Redesigning a minibinder against an ArsR family regulator

A protein surface that mixes leucines and a tryptophan with hydroxyl groups and charges poses a chemical problem: a partner must cover the greasy parts without stranding the polar ones away from water. The largely helical site considered here, on an ArsR family transcriptional regulator from Desulfobotulus, is such a surface. Nothing here is measured at the bench, and every structure and effect on binding comes from a model.

Target sequence: MEKLLAITKALSDANRLRVLMALTERPHLCACHLTEMLGVTGATVSRHMGLLRQAGLVDARKCGKWTHYTLCTGNLKTDTILSWMQVHMPENEVIRADREFIRNRVPEKMACEEGVCASF

Starting binder, 72 residues with three helices: MEELIRLFAEYAGSDRRRVALRRLADQLVRLIRFIARNMSSSSSDSSRTLRRLQESFDEDFEEAERIIREDQ

Backbone model:
Amino acid sequence: MEKLLAITKALSDANRLRVLMALTERPHLCACHLTEMLGVTGATVSRHMGLLRQAGLVDARKCGKWTHYTLCTGNLKTDTILSWMQVHMPENEVIRADREFIRNRVPEKMACEEGVCASF
Amino acid sequence: MEELIRLFAEYAGSDRRRVALRRLADQLVRLIRFIARNMSSSSSDSSRTLRRLQESFDEDFEEAERIIREDQ
């Protein structure tokens, strides 16, 4: 029950929807990429990602001073929600621009530049 | 859309909880559809409608939260 509430709240914001769609473009994104993409503060990104984590839609891992985020997959409900989002959101001009921005800025394979990674 | 609503309805454990979650899911679908279709728009009509949909969602969310946490 609490997880379903968390999912509905997580999906009720345009910027959180943008983040989820961007995470389908690259296997992981750091907080710095999300801050730049959305044009908001790091504190704002942290709050959004907290709601997405509470919903079980993203995982977080610290890599030096930056937090990295990935989509949670392998859960039927989460996979259903993410599949629905991929079908209905990619046609949006904002989503398309976000994904192109991420494609141009983020390599497909991210290495932790600080040399320290938080374990899962 | 029906897959998303069906997912929420299957998860509800009681008639009150199921009704509250279904209503909330309906509001969420309306909100997401509007966001997806109007995300790049800056018209005052779009902004006013988005605020109204957000307010309706918030009201249904608070009601659902209250009902689900009353499970004693």
């Amino acid at each position: 029950m609490e997880k379903l509430l968390a999912i509905t709240k997580a999906l009720s914001d345009a910027n959180r929807l943008r983040v989820l769609m961007a995470l389908t473009e690259r296997p992981h994104l750091c907080a710095c990429h999300l801050t730049e993409m959305l044009g908001v503060t790091g504190a704002t990104v942290s709050r959004h990602m907290g709601l997405l984590r509470q919903a079980g839609l993203v995982d977080a891992r610290k890599c030096g001073k930056w937090t990295h985020y990935t989509l949670c997959t392998g859960n039927l409900k989460t996979d259903t929600i993410l599949s629905w989002m991929q079908v209905h959101m990619p046609e949006n001009e904002v989503i398309r621009a976000d994904r192109e921005f991420i494609r141009n800025r983020v390599p497909e394979k991210m290495a932790c530049e600080e040399g320290v990674c938080a374990s899962f | 859309m029906e897959e998303l609503i069906r997912l929420f309805a299957e998860y509800a454990g009681s008639d009150r909880r199921r009704v509250a979650l279904r209503r909330l899911a309906d509001q969420l679908v309306r909100l997401i559809r509007f966001i997806a279709r109007n995300m790049s728009s800056s018209s005052s009509d779009s902004s006013r409608t988005l605020r109204r949909l957000q307010e309706s969602f918030d009201e249904d969310f608070e009601e659902a939260e209250r009902i689900i946490r009353e499970d004693q």

Each mutant is built on the current lead, initially the starting binder, and replaces it only if predicted to be better. When substitutions come together, the outcome belongs to the set.

1. If F8M, L28M and I68T are tested together, the mutant should come out far behind the current lead. The model cannot place it reliably on the target. In the lead, binder Phe8 covers target Leu4 and Thr8, binder Leu28 meets target Thr8, Leu11 and Ser12, and binder Ile68 touches target Met1 and Leu5. Two flexible chains and a small polar one may support this helix poorly.

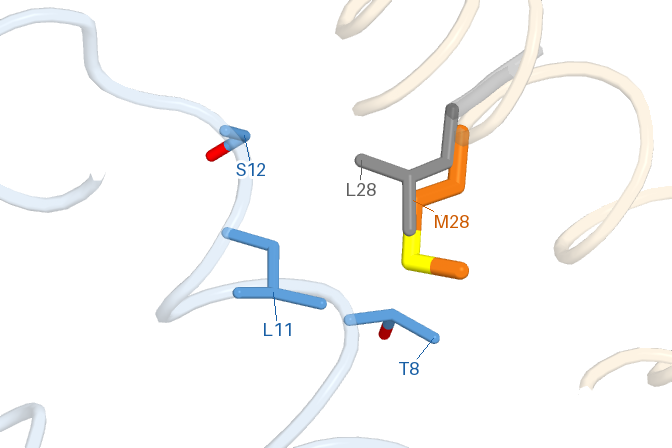
L28M beside target Thr8, Leu11 and Ser12, with the old side chain in gray, the new one in orange and target residues in blue. These views use one predicted model apiece and draw its polar contacts as dashes; the text goes by what most predictions agree on, which may be fewer bonds.

2. If L7M and M39L are applied, binding is expected to stay about flat. Binder Met7 keeps the contact with target Lys77 and adds Thr80 and Ile81. Binder Leu39 trades target Met89 for Asn92 while retaining Arg18, Val94 and Ile95. Both sites seem to accept either hydrophobic chain, but neither substitution is kept.

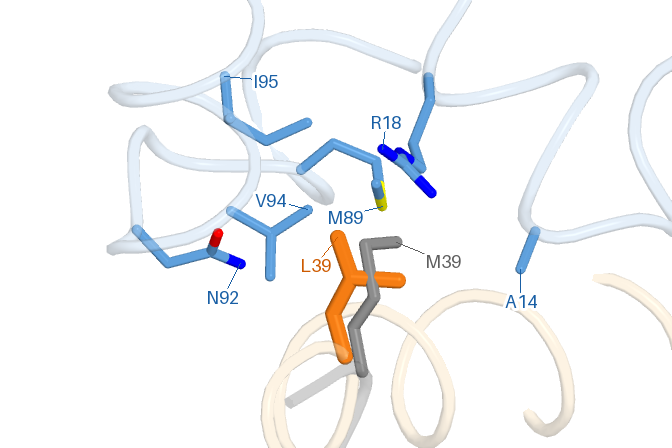
M39L among target Arg18, Met89, Asn92, Val94 and Ile95.

3. The complex formed with the binder bearing E3P and F57K is likely tighter, and this mutant becomes the current lead. Binder Glu3 has no lasting contact, whereas Pro3 rests against target Trp84, to which binder Glu2 now hydrogen-bonds. Binder Phe57 spans target Thr8, Lys9 and Ser12, but Lys57 touches only Thr8, and the salt bridge from binder Arg69 to target Glu2 disappears. The gain may come from engaging the tryptophan, or from taking a greasy ring off a polar patch.

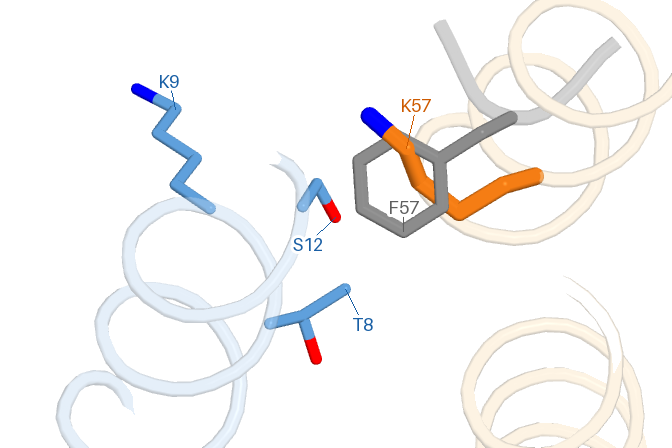
F57K next to target Thr8, Lys9 and Ser12.

4. Predicted affinity following L28K and F61L turns out much lower. The binder sits differently on the target. Its Lys28 leaves target Thr8 and Leu11 for Ser12 and Leu17, hydrogen-bonding to the Ser12 backbone, while its Leu61 loses the phenylalanine's hold on target Leu5 and Thr8. The new bond apparently cannot make up for the lost packing.

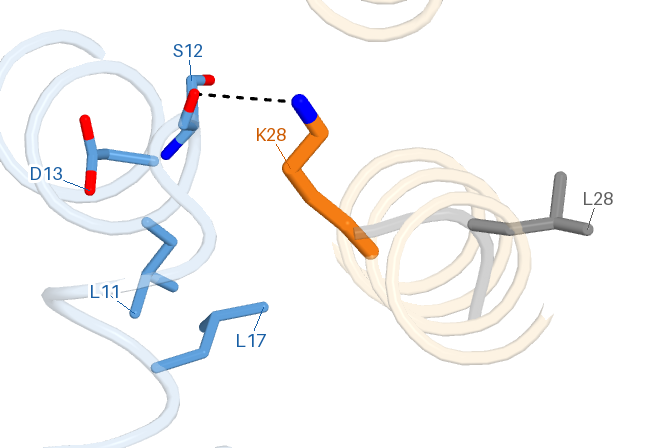
L28K near target Leu11, Ser12 and Leu17, with the old binder superimposed on the new pose.

5. The mutant with E2I and L24T is predicted to be strongly affinity-lowering. No trustworthy complex emerges. Isoleucine cannot reproduce the side-chain hydrogen bonding available to binder Glu2 at target Trp84, and threonine offers less reach than binder Leu24 toward target Thr8. Either loss could matter.

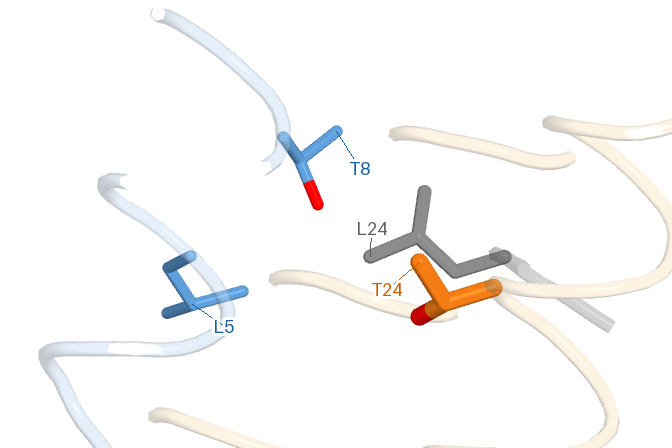
L24T near target Leu5 and Thr8, with the mutant overlaid on the earlier pose.

6. Tested together, L7M, F8M and A12L should fall far behind the current lead. The binding arrangement becomes uncertain. In the lead, binder Leu7 meets target Lys77 and Ile81, Phe8 meets target Leu4, and Ala12 grazes target Met1. Since L7M is tolerated in mutant 2, suspicion falls more on the lost ring or the added bulk at position 12.

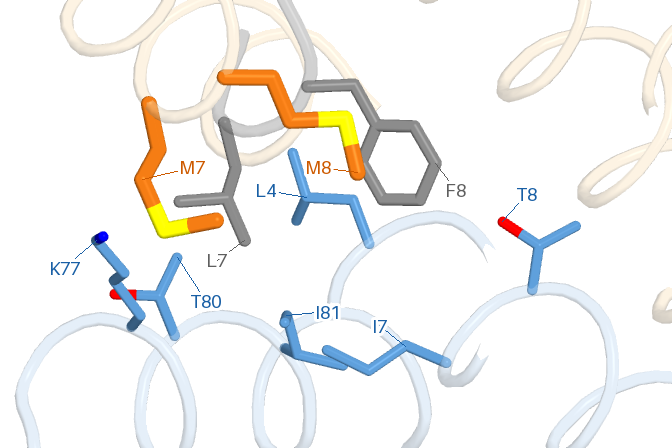
L7M and F8M with target Leu4, Thr8, Lys77 and Ile81.

7. With E2D, Y11A and I32M applied, predicted binding goes up, and the current lead takes on all three. Binder Asp2 preserves the hydrogen bond to target Trp84, and binder Met32, like the isoleucine, bridges target Leu11 and Trp84. Binder Ala11 gives up the tyrosine's contact with target Lys77 and only brushes Leu4. Binder Arg33 reaches target Trp84 as Pro3 leaves it, and binder Ile35 adds target Asp13. Removing the tyrosine may let the helices settle better, though no substitution is isolated.

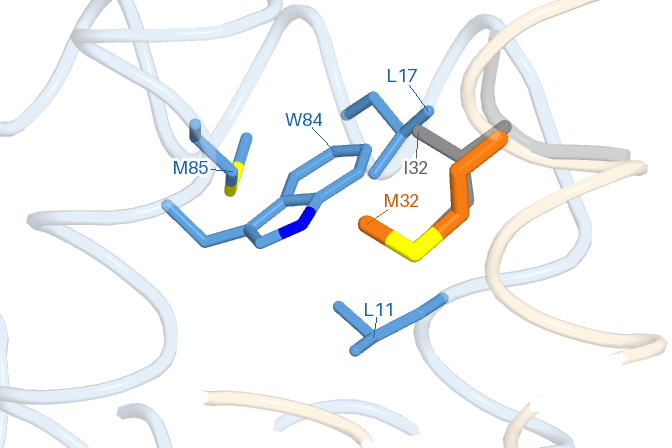
I32M among target Leu11, Leu17, Trp84 and Met85.

8. The complex bearing L7M, F8L and V19R is likely little different in strength, so the current lead stands. Binder Met7 keeps target Lys77 and Thr80 but loses Leu76. Binder Leu8 retains target Leu4 and adds Ile7, while position 19 makes no lasting contact before or after. An aromatic ring at binder position 8 therefore seems dispensable if the replacement has a suitable hydrophobic shape.

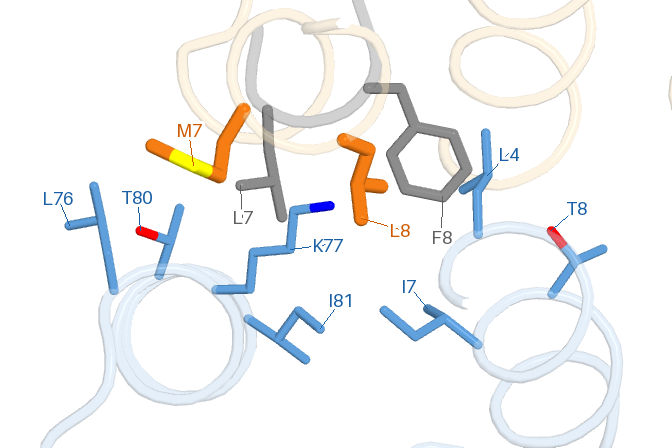
L7M and F8L with target Leu4, Ile7, Leu76, Lys77 and Thr80.

9. Computed affinity following A11L and K57Q turns out far lower. Binder Leu11 presses against target Leu4 more fully than alanine does, but binder Gln57 lets go of target Thr8, and binder Val29 slips off target Trp84. Extra bulk at position 11 may disturb the fit, or the lysine may be missed.

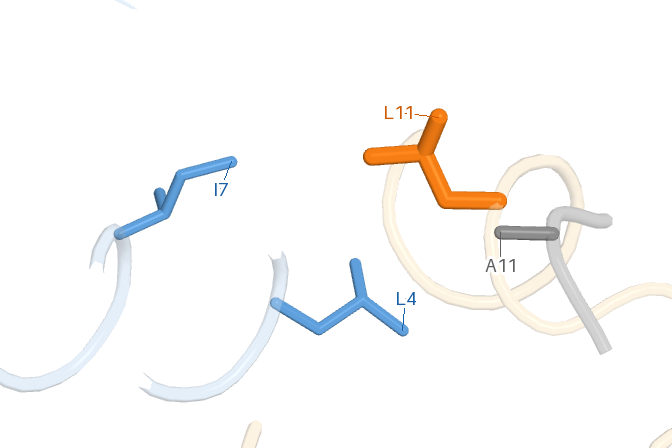
A11L beside target Leu4 and Ile7.

10. The mutant carrying F8I, A11S and E65V is modelled as sharply affinity-lowering. Binder Ile8 scarcely reaches target Leu4, and binder Val65 only skims target Leu5, both well contacted by the original residues. Binder Ser11 moves against target Leu4, setting a hydroxyl beside hydrocarbon. Isoleucine and valine branch close to the backbone, which may cost them reach.

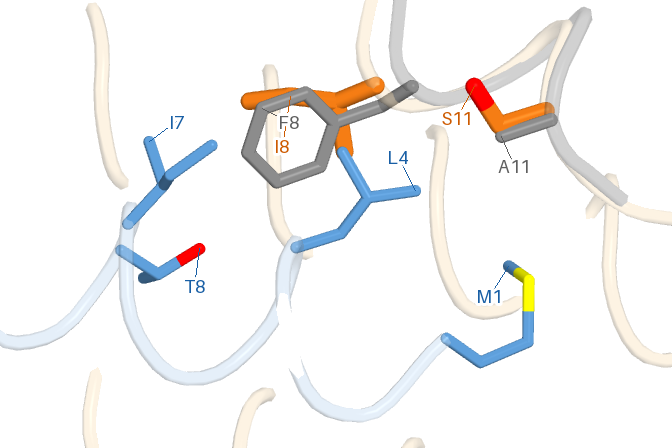
F8I and A11S near target Met1, Leu4, Ile7 and Thr8.

11. If L31Q and E65D are tested, the mutant should trail the current lead by a wide margin. Binder Gln31 keeps the leucine's contact with target Ser12 and adds a hydrogen bond to it, but binder Gln54 loses its bond to that serine's backbone. Binder Asp65 still touches target Leu5. Burying an amide may be costly, although the contacts alone do not explain so large a drop.

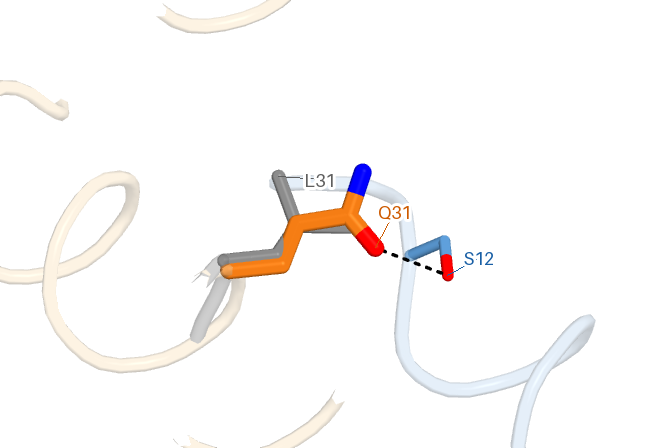
L31Q at target Ser12.

12. If L4M and I35R are applied, binding is expected to go down steeply. The model finds no dependable placement. In the lead, binder Leu4 lies against target Trp84, and binder Ile35 nestles among target Asp13, Ala14 and Leu17. The aspartate might seem to invite arginine, but its nonpolar neighbors probably suit a compact hydrophobe better. The methionine may also contribute.

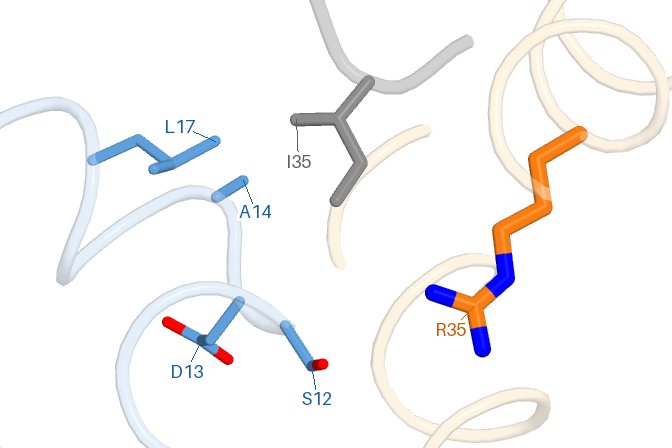
I35R near target Asp13, Ala14 and Leu17, with the mutant overlaid on the earlier pose.

13. The complex bearing R33M and A64I is likely much looser. Binder Met33 keeps target Trp84 and adds His88, but binder Ile64 loses even the alanine's light touch on target Leu5. Binder Phe61 also leaves that leucine, Lys57 leaves target Thr8, and Val29 leaves target Trp84. This pattern suggests that the binder's third helix is pushed away, a cost that new backbone hydrogen bonds at target Asn92 and Glu93 seemingly fail to repay.

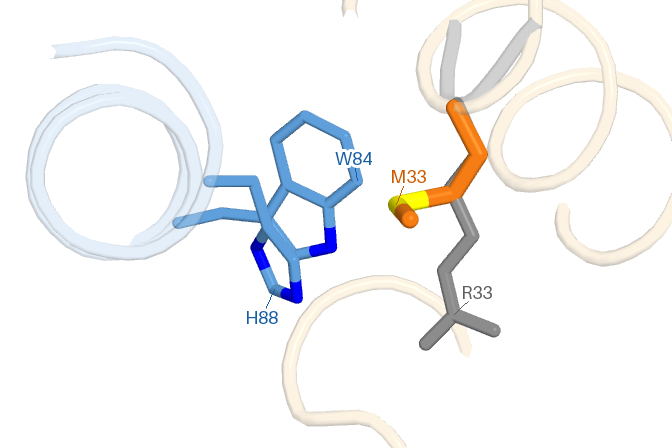
R33M beside target Trp84 and His88.

14. Predicted affinity following L4Q and Q54K turns out greatly reduced. The docking is too uncertain to read. Glutamine puts a polar amide where binder Leu4 covers target Trp84, while lysine replaces binder Gln54, the hydrogen-bond partner of the target Ser12 backbone. Two separate anchors may be weakened at once.

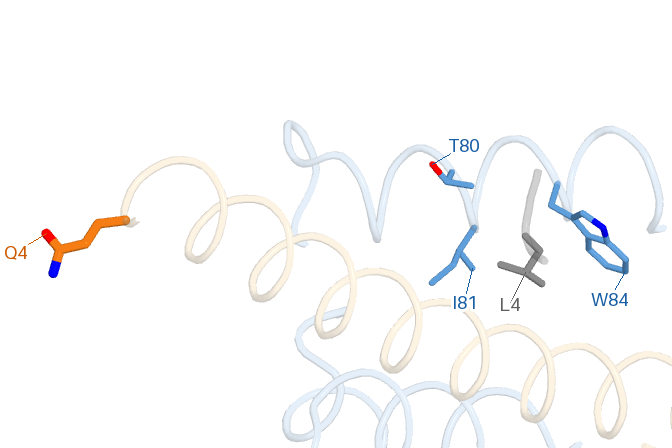
L4Q near target Thr80, Ile81 and Trp84, with the mutant overlaid on the earlier pose.

15. The mutant with L4R, A11V and F61M is forecast to be severely affinity-lowering. It yields no credible bound structure. The substitutions bring a charge to the leucine's place against target Trp84, enlarge the alanine beside target Leu4, and remove the ring that covers target Leu5 and Thr8. Each could plausibly spoil a nonpolar fit.

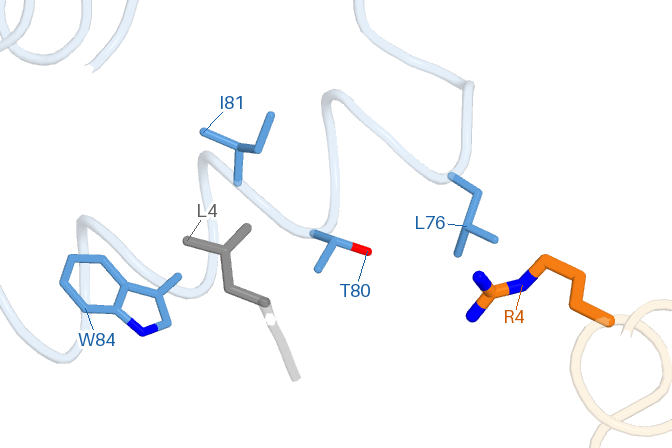
L4R near target Leu76, Thr80, Ile81 and Trp84, with the mutant overlaid on the earlier pose.

16. If F8Y and L28Q are tested, the mutant should come out behind the current lead. Binder Tyr8 stays on target Leu4 and hydrogen-bonds to Thr8. Binder Gln28 bonds to the backbone of target Thr8 and to Ser12, but loses Leu11. Polar groups must shed water to form such bonds, which may leave too little gain to offset the missing hydrophobic contact.

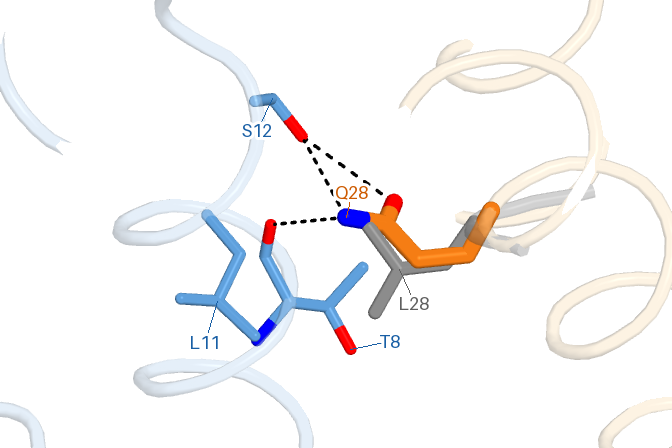
L28Q among target Thr8, Leu11 and Ser12.

17. With L4A and F8M applied, predicted binding drops heavily. The model again settles on no reliable complex. Alanine removes most of the side chain that meets target Trp84, and methionine replaces the ring on target Leu4. Both binder positions have been altered in other badly performing mutants, so neither can take the blame alone.

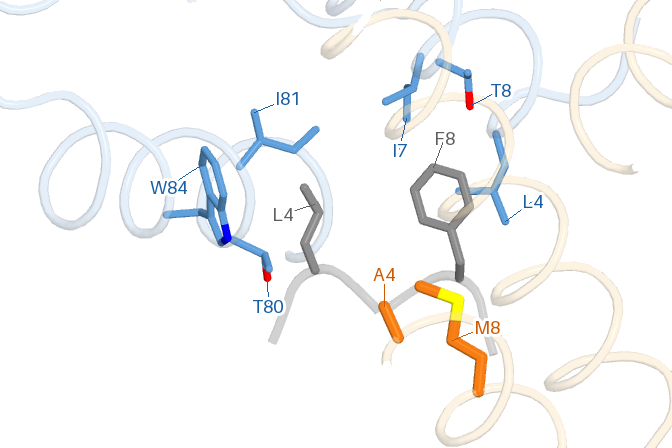
L4A and F8M near target Leu4, Thr8, Ile81 and Trp84, with the mutant overlaid on the earlier pose.

18. The complex bearing A36S and I68M is likely about as tight as before, and the current lead is retained. Binder Ser36 keeps the alanine's contact with target Met89 and its bond to target Asn92, which uses backbone and so can survive a side-chain change. Binder Met68 holds target Leu5 and adds Met1, without evident benefit.

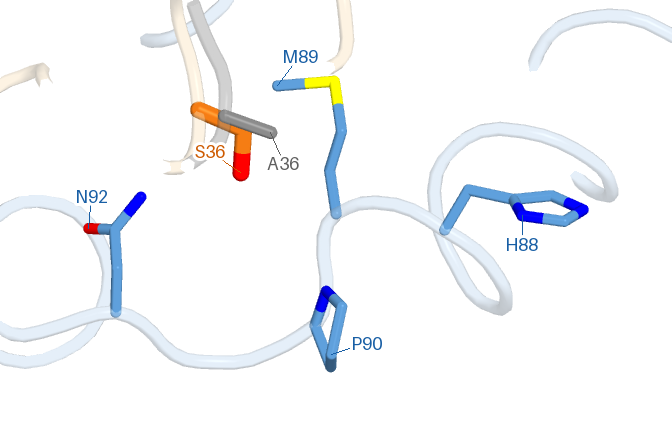
A36S near target His88, Met89 and Asn92.

19. Computed affinity following R37A and A64V turns out higher, making this mutant the current lead. Binder position 37 has no lasting target contact with either side chain. Binder Val64 turns the alanine's faint touch on target Leu5 into full contact, while binder Glu65 withdraws from it. Valine may fill a gap too small for the isoleucine of mutant 13, though R37A could help indirectly, since alanine favors helices.

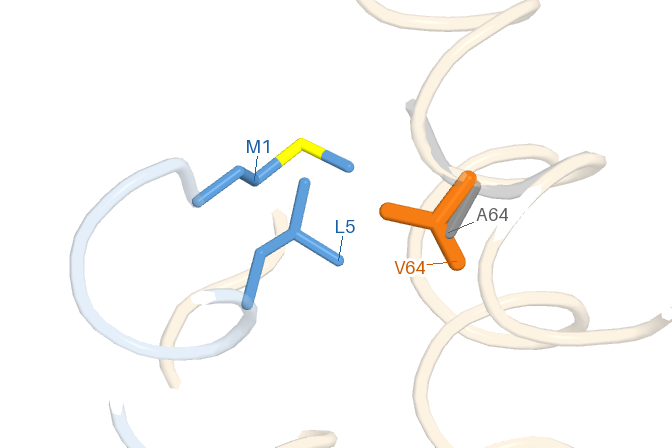
A64V beside target Met1 and Leu5.

Mutant 19 is the best design overall, with a confidently modelled interface and predicted binding far better than at the start. It carries E2D, E3P, Y11A, I32M, R37A, F57K and A64V.

Final sequence: MDPLIRLFAEAAGSDRRRVALRRLADQLVRLMRFIAANMSSSSSDSSRTLRRLQESKDEDFEEVERIIREDQ

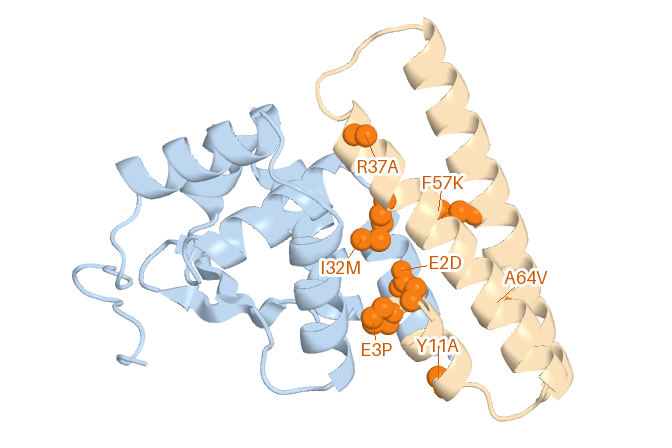
The final complex, with the target in pale blue, the binder in pale orange and side chains that differ from the start as orange spheres.

The predictions favor a binder that covers the target's first helix with well-fitted hydrophobic side chains, although the grouped substitutions make each preference an inference. On the binder, that means phenylalanine or leucine at position 8 against target Leu4, leucines at 24, 28 and 31 along target Thr8, Leu11 and Ser12, and Ile35 beside target Ala14 and Leu17. Target Leu5 is best served by binder Phe61, Val64 and isoleucine or methionine at 68. Alanine is favored at binder position 11.

The other focus is target Trp84, flanked by binder Leu4, Val29 and Met32 and hydrogen-bonded by an acidic residue at position 2. Every mutant that replaces binder Leu4 fares very poorly in the model. Favored polar features include binder Gln54 at the target Ser12 backbone, Lys57 beside target Thr8, and the backbone of Ala36 at target Asn92. Binder positions 7 and 39 accept leucine or methionine.

The predictions argue against charges or amides at binder positions 4, 28, 31 and 35, methionine at 8, and more bulk than valine at 64. Above all, they discourage trading a snug hydrophobic contact for an extra hydrogen bond.